Q: The target is a cytochrome c domain-containing protein from Hyphomicrobiales.

Target sequence: MRVTIASIIAGSNAIVPAVHAQDIHEGRQLALEVCAVCHAVLTGQAQSPFAEAPSFEAVAAIPGMTAAALNVWLTAQDHPTMPNIVLSQTDVQDVSAYILSLRK

Starting minibinder: SLRDELEALARALGRGDDRDIRRALERFRRALEASDEDDEVTRRYRRHYGIIARAVNSGDYDAEILRRMAERFLRNA

The two are predicted to dock like this:
Amino acid sequence: MRVTIASIIAGSNAIVPAVHAQDIHEGRQLALEVCAVCHAVLTGQAQSPFAEAPSFEAVAAIPGMTAAALNVWLTAQDHPTMPNIVLSQTDVQDVSAYILSLRK
Amino acid sequence: SLRDELEALARALGRGDDRDIRRALERFRRALEASDEDDEVTRRYRRHYGIIARAVNSGDYDAEILRRMAERFLRNA
């Protein structure tokens, strides 16, 4: 049986659907609503509300920091001092993109 | 309204009683279901509900942290 994938995009230019890629704007909003309870989340903020929570700028500046590393950190829930916050895959992607956007 | 229900949830979180919190969370969920709107504001409330609900349902949550999250949302919503 030959199954033709319903992909009808005959090698032409694709109209990019609203696939949820990383969204820095949504990541910033989540940072302000959620993470900022404990973290400094904006450019130029060195001091977090909770002294033991590094600023997002400091996190972004960690040598070798990648989206994959942040994804592991944010989903592994092995950080003993962070509250047990369960972010969706979309939320993780958006916040990670935002954090990395703070890297110089 | 969605705002009224989130404000009630924030107050329940401030009291710290798990049963009151779950009751307020259920009311918030029902208000979201009753809202058939697909606008940006409603989507933001839905996303915020999801975060709070997953934390509460994990069974290991900090009510004061969740209250502060709700209050920050309410300032920006």

A: All structures and binding outcomes here are computed predictions, not laboratory measurements.

Q: The binder's loop residue D60 hydrogen-bonds through its backbone to target N84. Does D to R at position 60 strengthen or weaken the complex?

A: It is predicted to do neither, so the starting design remains the baseline. R60 only grazes N84, while binder R72 gains contact with target V37. The backbone bond may matter little, or the new contact may offset its loss.

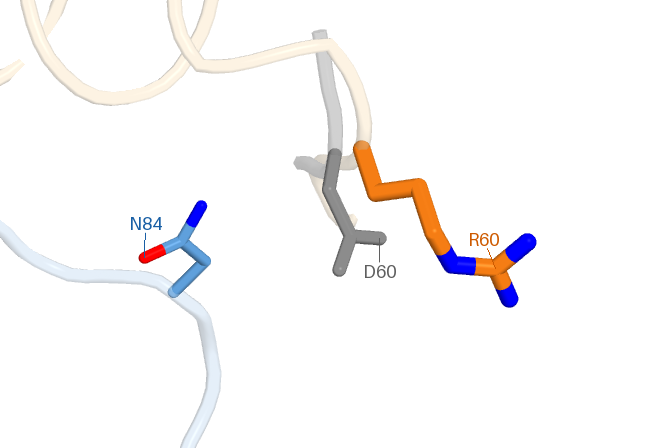
D to R at position 60 beside target N84, with the old side chain gray, the new one orange and target residues blue. The close-ups each come from a single predicted structure, whose polar contacts are dashed; a bond that most other predictions lack is treated as absent in the text.

Q: Binder R47, on helix 3, forms salt bridges with target E26, D91 and D94 and rests against L30. Would R to Y at position 47 hurt binding?

A: Yes, it's predicted to hurt badly. The mutant has no reliable placement on the target. A neutral tyrosine probably cannot stand in for a positive charge amid those acidic side chains.

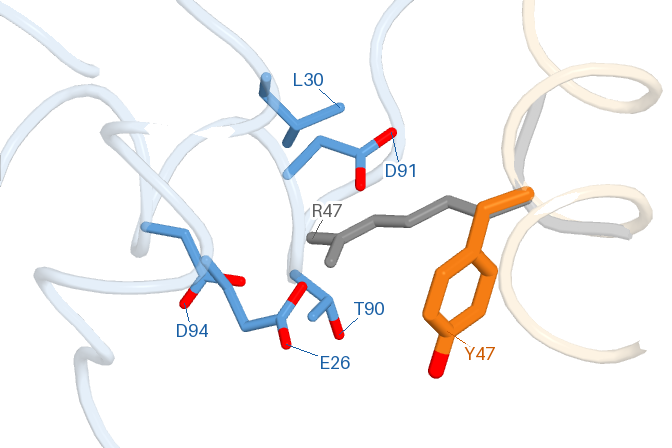
R to Y at position 47, overlaid on the baseline pose, with target E26, L30, T90, D91 and D94.

Q: On helix 4, binder R68 lies against target V37. Should R to F at position 68 go into affinity maturation?

A: No; it seems to undermine predicted binding. F68 still meets V37, and binder R72 joins it there, so the contacts don't explain the decline.

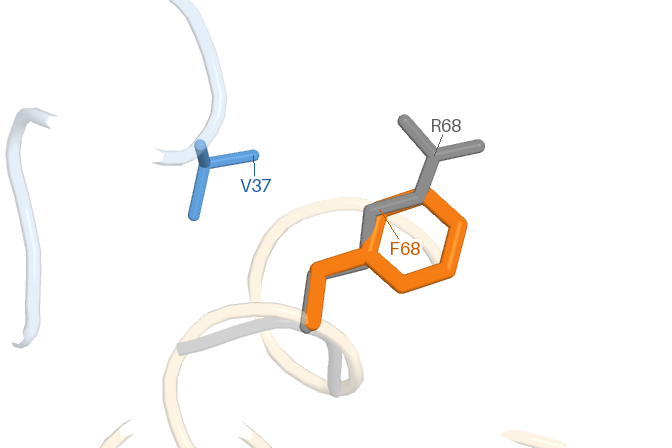
R to F at position 68, beside target V37.

Q: Binder R44 touches and hydrogen-bonds to target Q29, and binder D60 bonds to target N84. Does R to Q at position 44, with D to R at position 60, strengthen or weaken the complex?

A: It weakens the modelled complex greatly, leaving the docking uncertain. Since the replacement at 60 is neutral alone, suspicion falls on Q44, which may lack the reach or charge this acidic surface favors.

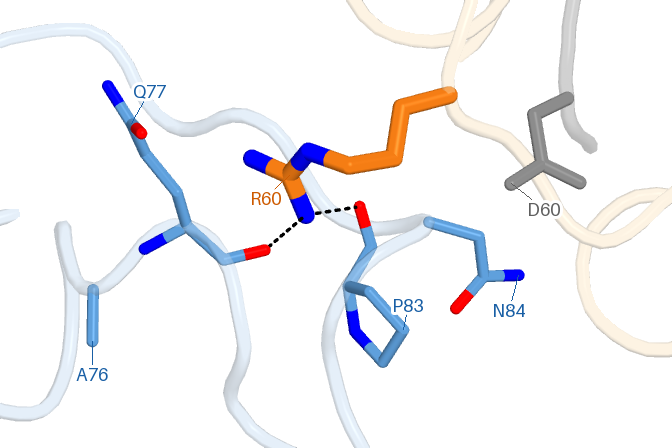
D to R at position 60, with target A76, Q77, P83 and N84.

Q: Binder M69 nestles against target V34 and I85, and binder F73 against target E33. Would M to H at position 69 plus F to G at position 73 hurt how the binder sticks?

A: Yes, a large loss is expected, and no dependable pose emerges. Histidine is rather polar for that greasy patch, and glycine both removes a side chain and loosens helices. Either could be responsible.

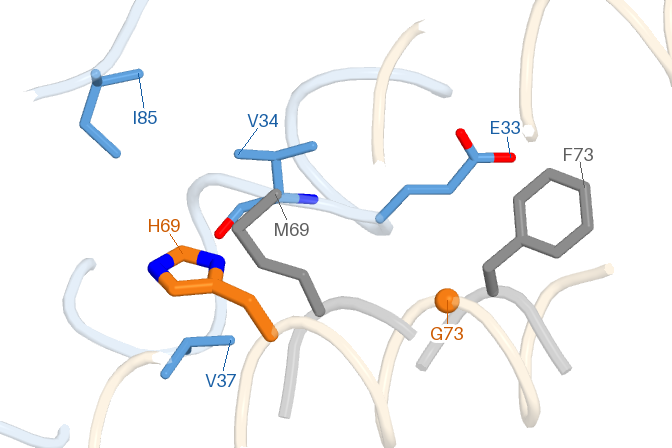
M to H at position 69 and F to G at position 73, with target E33, V34, V37 and I85.

Q: Binder R72 hydrogen-bonds to the backbone of target L32 and lies along E33 and A36, while binder R44 engages target Q29. Should R to L at position 44 and R to V at position 72 go forward?

A: No; predicted binding falls sharply, with no trustworthy arrangement of the chains. Both replacements give up charge and side-chain hydrogen bonding, a plausible cause, though their shares can't be separated.

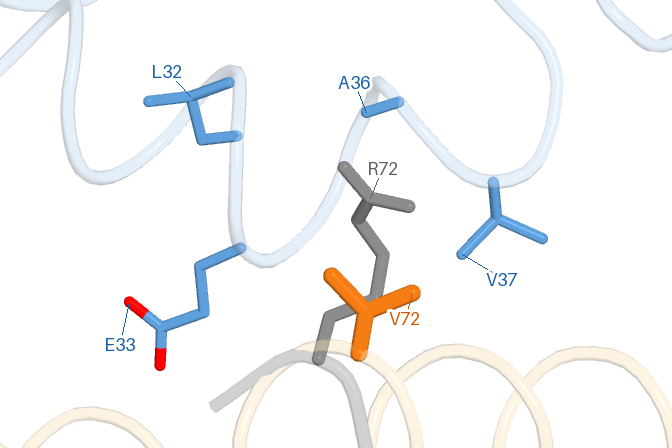
R to V at position 72, with target L32, E33, A36 and V37.

Q: Binder L66 just brushes target I85, and binder R72 bonds to target L32. Does L to E at position 66, with R to I at position 72, strengthen or weaken the complex?

A: It weakens it severely in the prediction, and the binder's position is unresolved. Adding an acid while removing an arginine may suit this negatively charged site poorly.

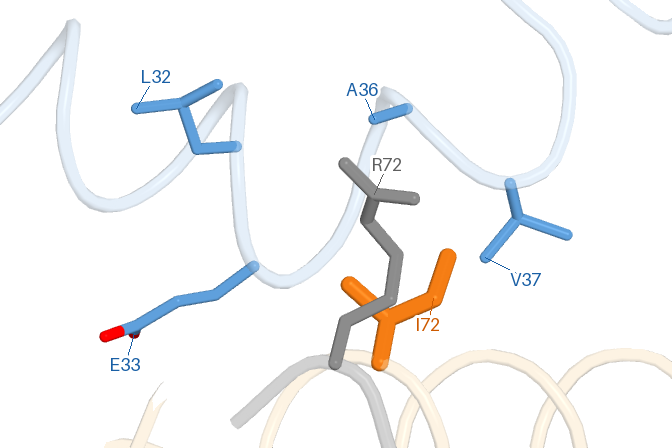
R to I at position 72, with target L32, E33, A36 and V37.

Q: Would M to R at position 69 hurt, given that this methionine sits on target V34 and I85?

A: Yes, it's predicted to hurt. R69 keeps both contacts and hydrogen-bonds to the V34 backbone, and binder R47 adds packing with target D91, but binder I65 loses target V37. The new bond may not repay the cost of placing a charge on a hydrophobic patch.

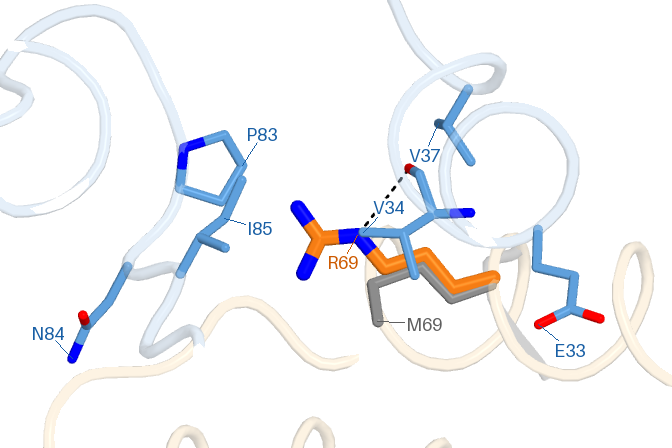
M to R at position 69, with target E33, V34, V37, P83, N84 and I85.

Q: Binder R47 pairs with target E26, D91 and D94, and binder R72 contacts target L32, E33 and A36. Should R to K at position 47 and R to P at position 72 enter affinity maturation?

A: No; together they seem to undermine modelled binding. K47 still touches target L30 but bridges only to D91, and P72 makes no lasting contact. Binder R44 picks up target E26 and binder H48 engages target E33, while binder I51 and F73 lose target L87 and E33, respectively. Lysine's narrower bonding and proline's strain on a helix could both contribute. The drop is milder than for the other pairs lacking R72, so losing that arginine may not fully explain those.

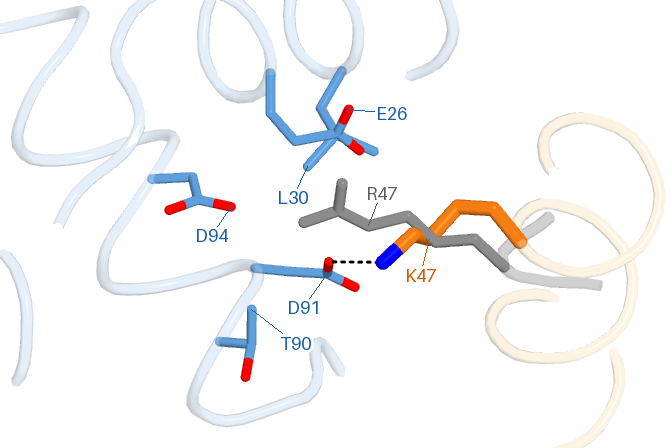
R to K at position 47, with target E26, L30, T90, D91 and D94.

Q: Binder M69 covers target V34 and I85, and binder N76 hardly reaches target E33. Does M to W at position 69, with N to K at position 76, strengthen or weaken the complex?

A: It is expected to weaken it greatly. No credible pose is available to inspect. Tryptophan may be too bulky for methionine's place, although the lysine can't be ruled out.

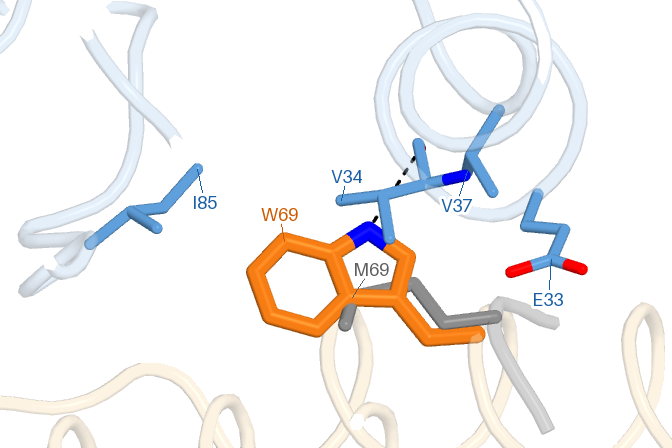
M to W at position 69, with target E33, V34, V37 and I85.

Q: Would R to Q at position 68, where the arginine leans on target V37, hurt how the binder sticks?

A: No, it's predicted to help, actually, and this mutant becomes the baseline. Q68 leans on V37 too, so the contacts offer no explanation. A smaller, neutral side chain may simply fit more easily.

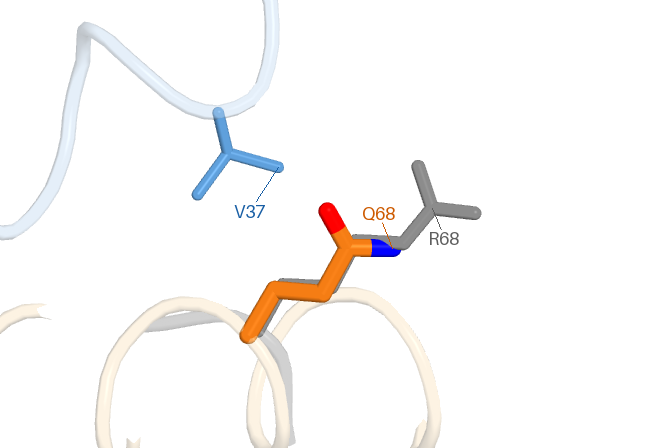
R to Q at position 68, beside target V37.

Q: Binder A55 only skims target N84 and I85, as binder N76 does target E33. Should A to T at position 55 and N to R at position 76 go into affinity maturation?

A: Yes; they give predicted binding a large boost and join Q68 in the baseline. T55 hydrogen-bonds to the backbone of target V86, R76 settles against target L32, and binder I51 gains contact with target D91. Threonine's hydroxyl and arginine's length seem to turn near misses into useful contacts, but neither can be credited alone.

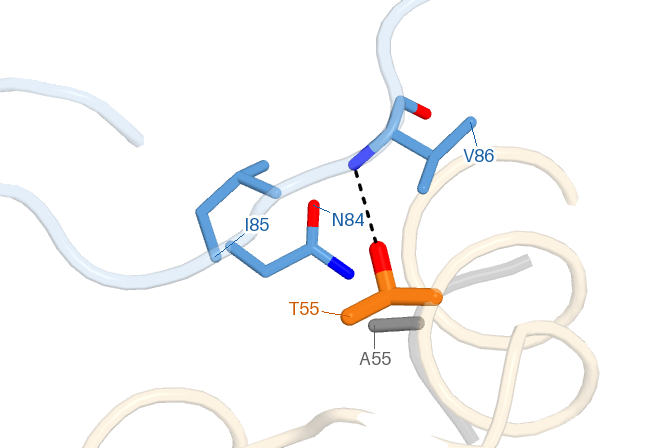
A to T at position 55, with target N84, I85 and V86.

Q: In this baseline, binder L66 grazes target I85 and binder M69 rests on target V34. Does L to I at position 66, with M to Y at position 69, strengthen or weaken the complex?

A: It weakens the computed complex sharply. I66 has no stable target contact, while Y69 stays on V34. Binder H48 gains target E33, but binder I65 loses target V37, as it does with R69. The rigid ring might disturb neighboring packing, though I66 may share the blame.

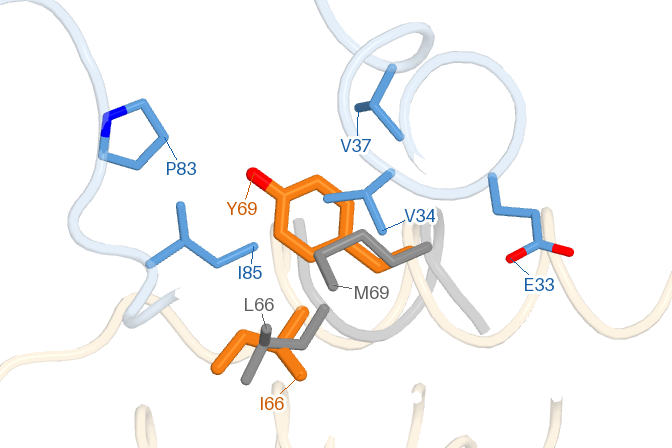
M to Y at position 69 and L to I at position 66, with target E33, V34, V37, P83 and I85.

Q: Binder E5, on helix 1, has no persistent contact with the target. Would E to A at position 5 hurt?

A: No, the prediction shows no real effect, and the baseline stands. A5 doesn't engage the target either, presumably because it lies away from the interface.

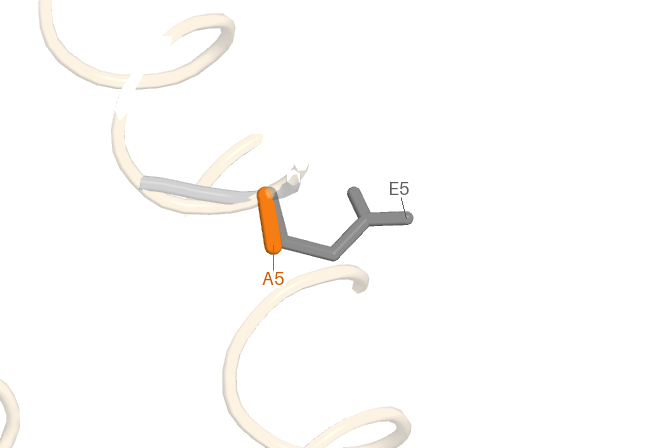
E to A at position 5, with no target residue near enough to draw.

Q: Binder D60 still has its backbone bond to target N84. Should D to S at position 60 go forward?

A: It's optional; predicted binding seems unaffected, so the baseline keeps D60. S60 makes the same bond, which probably depends little on the side chain.

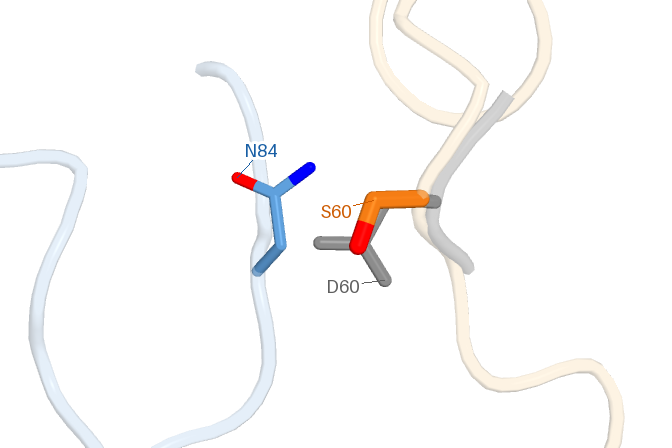
D to S at position 60, beside target N84.

Q: Binder F73 presses against target E33. Does F to I at position 73 strengthen or weaken the complex?

A: It weakens it, by prediction. I73 still touches E33, binder H48 also meets that glutamate, and binder R76 forms a salt bridge with it. Those contacts don't account for the loss; perhaps the flat ring fills the space better.

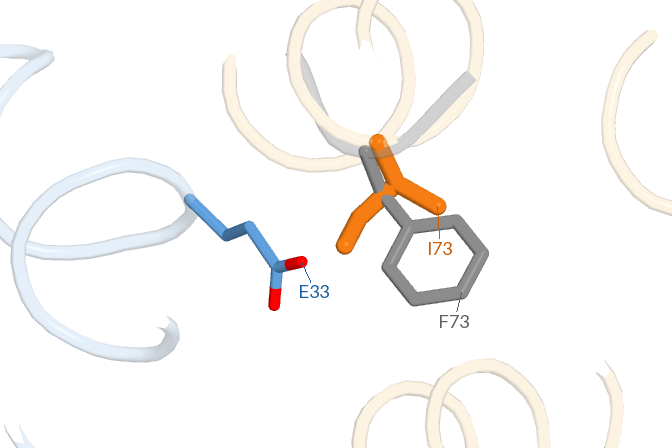
F to I at position 73, beside target E33.

Q: Binder D60 bonds to target N84, and binder Q68 touches target V37. Would D to R at position 60 plus Q to R at position 68 hurt?

A: No, likely no real effect on modelled binding, so the baseline is unchanged. R60 keeps the N84 bond and adds a hydrogen bond to the backbone of target Q77, while R68 stays on V37. The added bond may offset losing glutamine, or Q68 may matter less in this background.

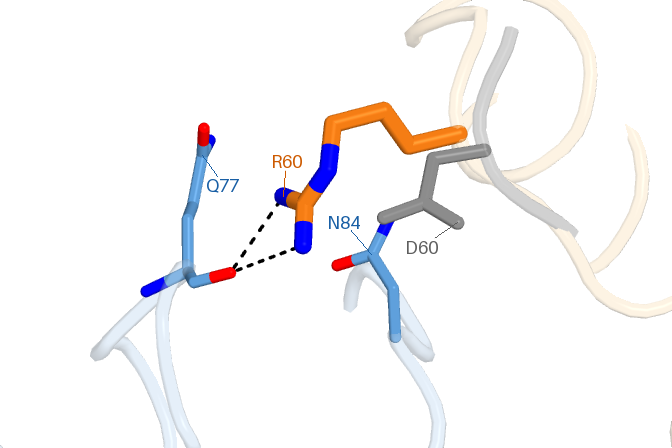
D to R at position 60, with target Q77 and N84.

Q: Which design is best overall?

A: The one carrying A to T at position 55, R to Q at position 68 and N to R at position 76. It is predicted to bind far better than the start, with a confidently modelled interface.

Final sequence: SLRDELEALARALGRGDDRDIRRALERFRRALEASDEDDEVTRRYRRHYGIIARTVNSGDYDAEILRQMAERFLRRA

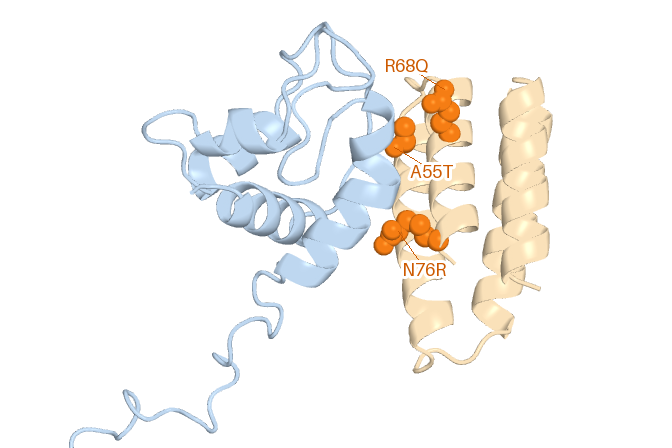
The whole final complex, with the target pale blue, the binder pale orange and side chains that differ from the start as orange spheres.

Q: What does this target want from a binder?

A: The predictions favor arginines on helix 3 facing the target's acids. In the final design, binder R47 pairs with target E26, D91 and D94, and binder R43, R44 and R54 pair with target E26, E33 and D91, respectively. They also favor hydrogen bonds to the target's loop, from binder R54 and T55 to the V86 backbone and from binder S58 to N84, with the binder's hydrophobic I51 against target L87.

On helix 4, the preference is for binder I65 on target V37 and P83, a flexible, nonpolar methionine at 69 on target V34, and phenylalanine over isoleucine at 73. The binder's long R72 and R76 reach target L32, though R76 and T55 are supported only as a pair. At 68, glutamine beats phenylalanine and, in the starting background, arginine. Positions 5 and 60 tolerate the replacements tried.

The predictions argue against giving up the arginines at 44 and 47 or putting a charge at 69. From paired replacements only, they also discourage rings at 69, glycine at 73, and valine, isoleucine or proline at 72.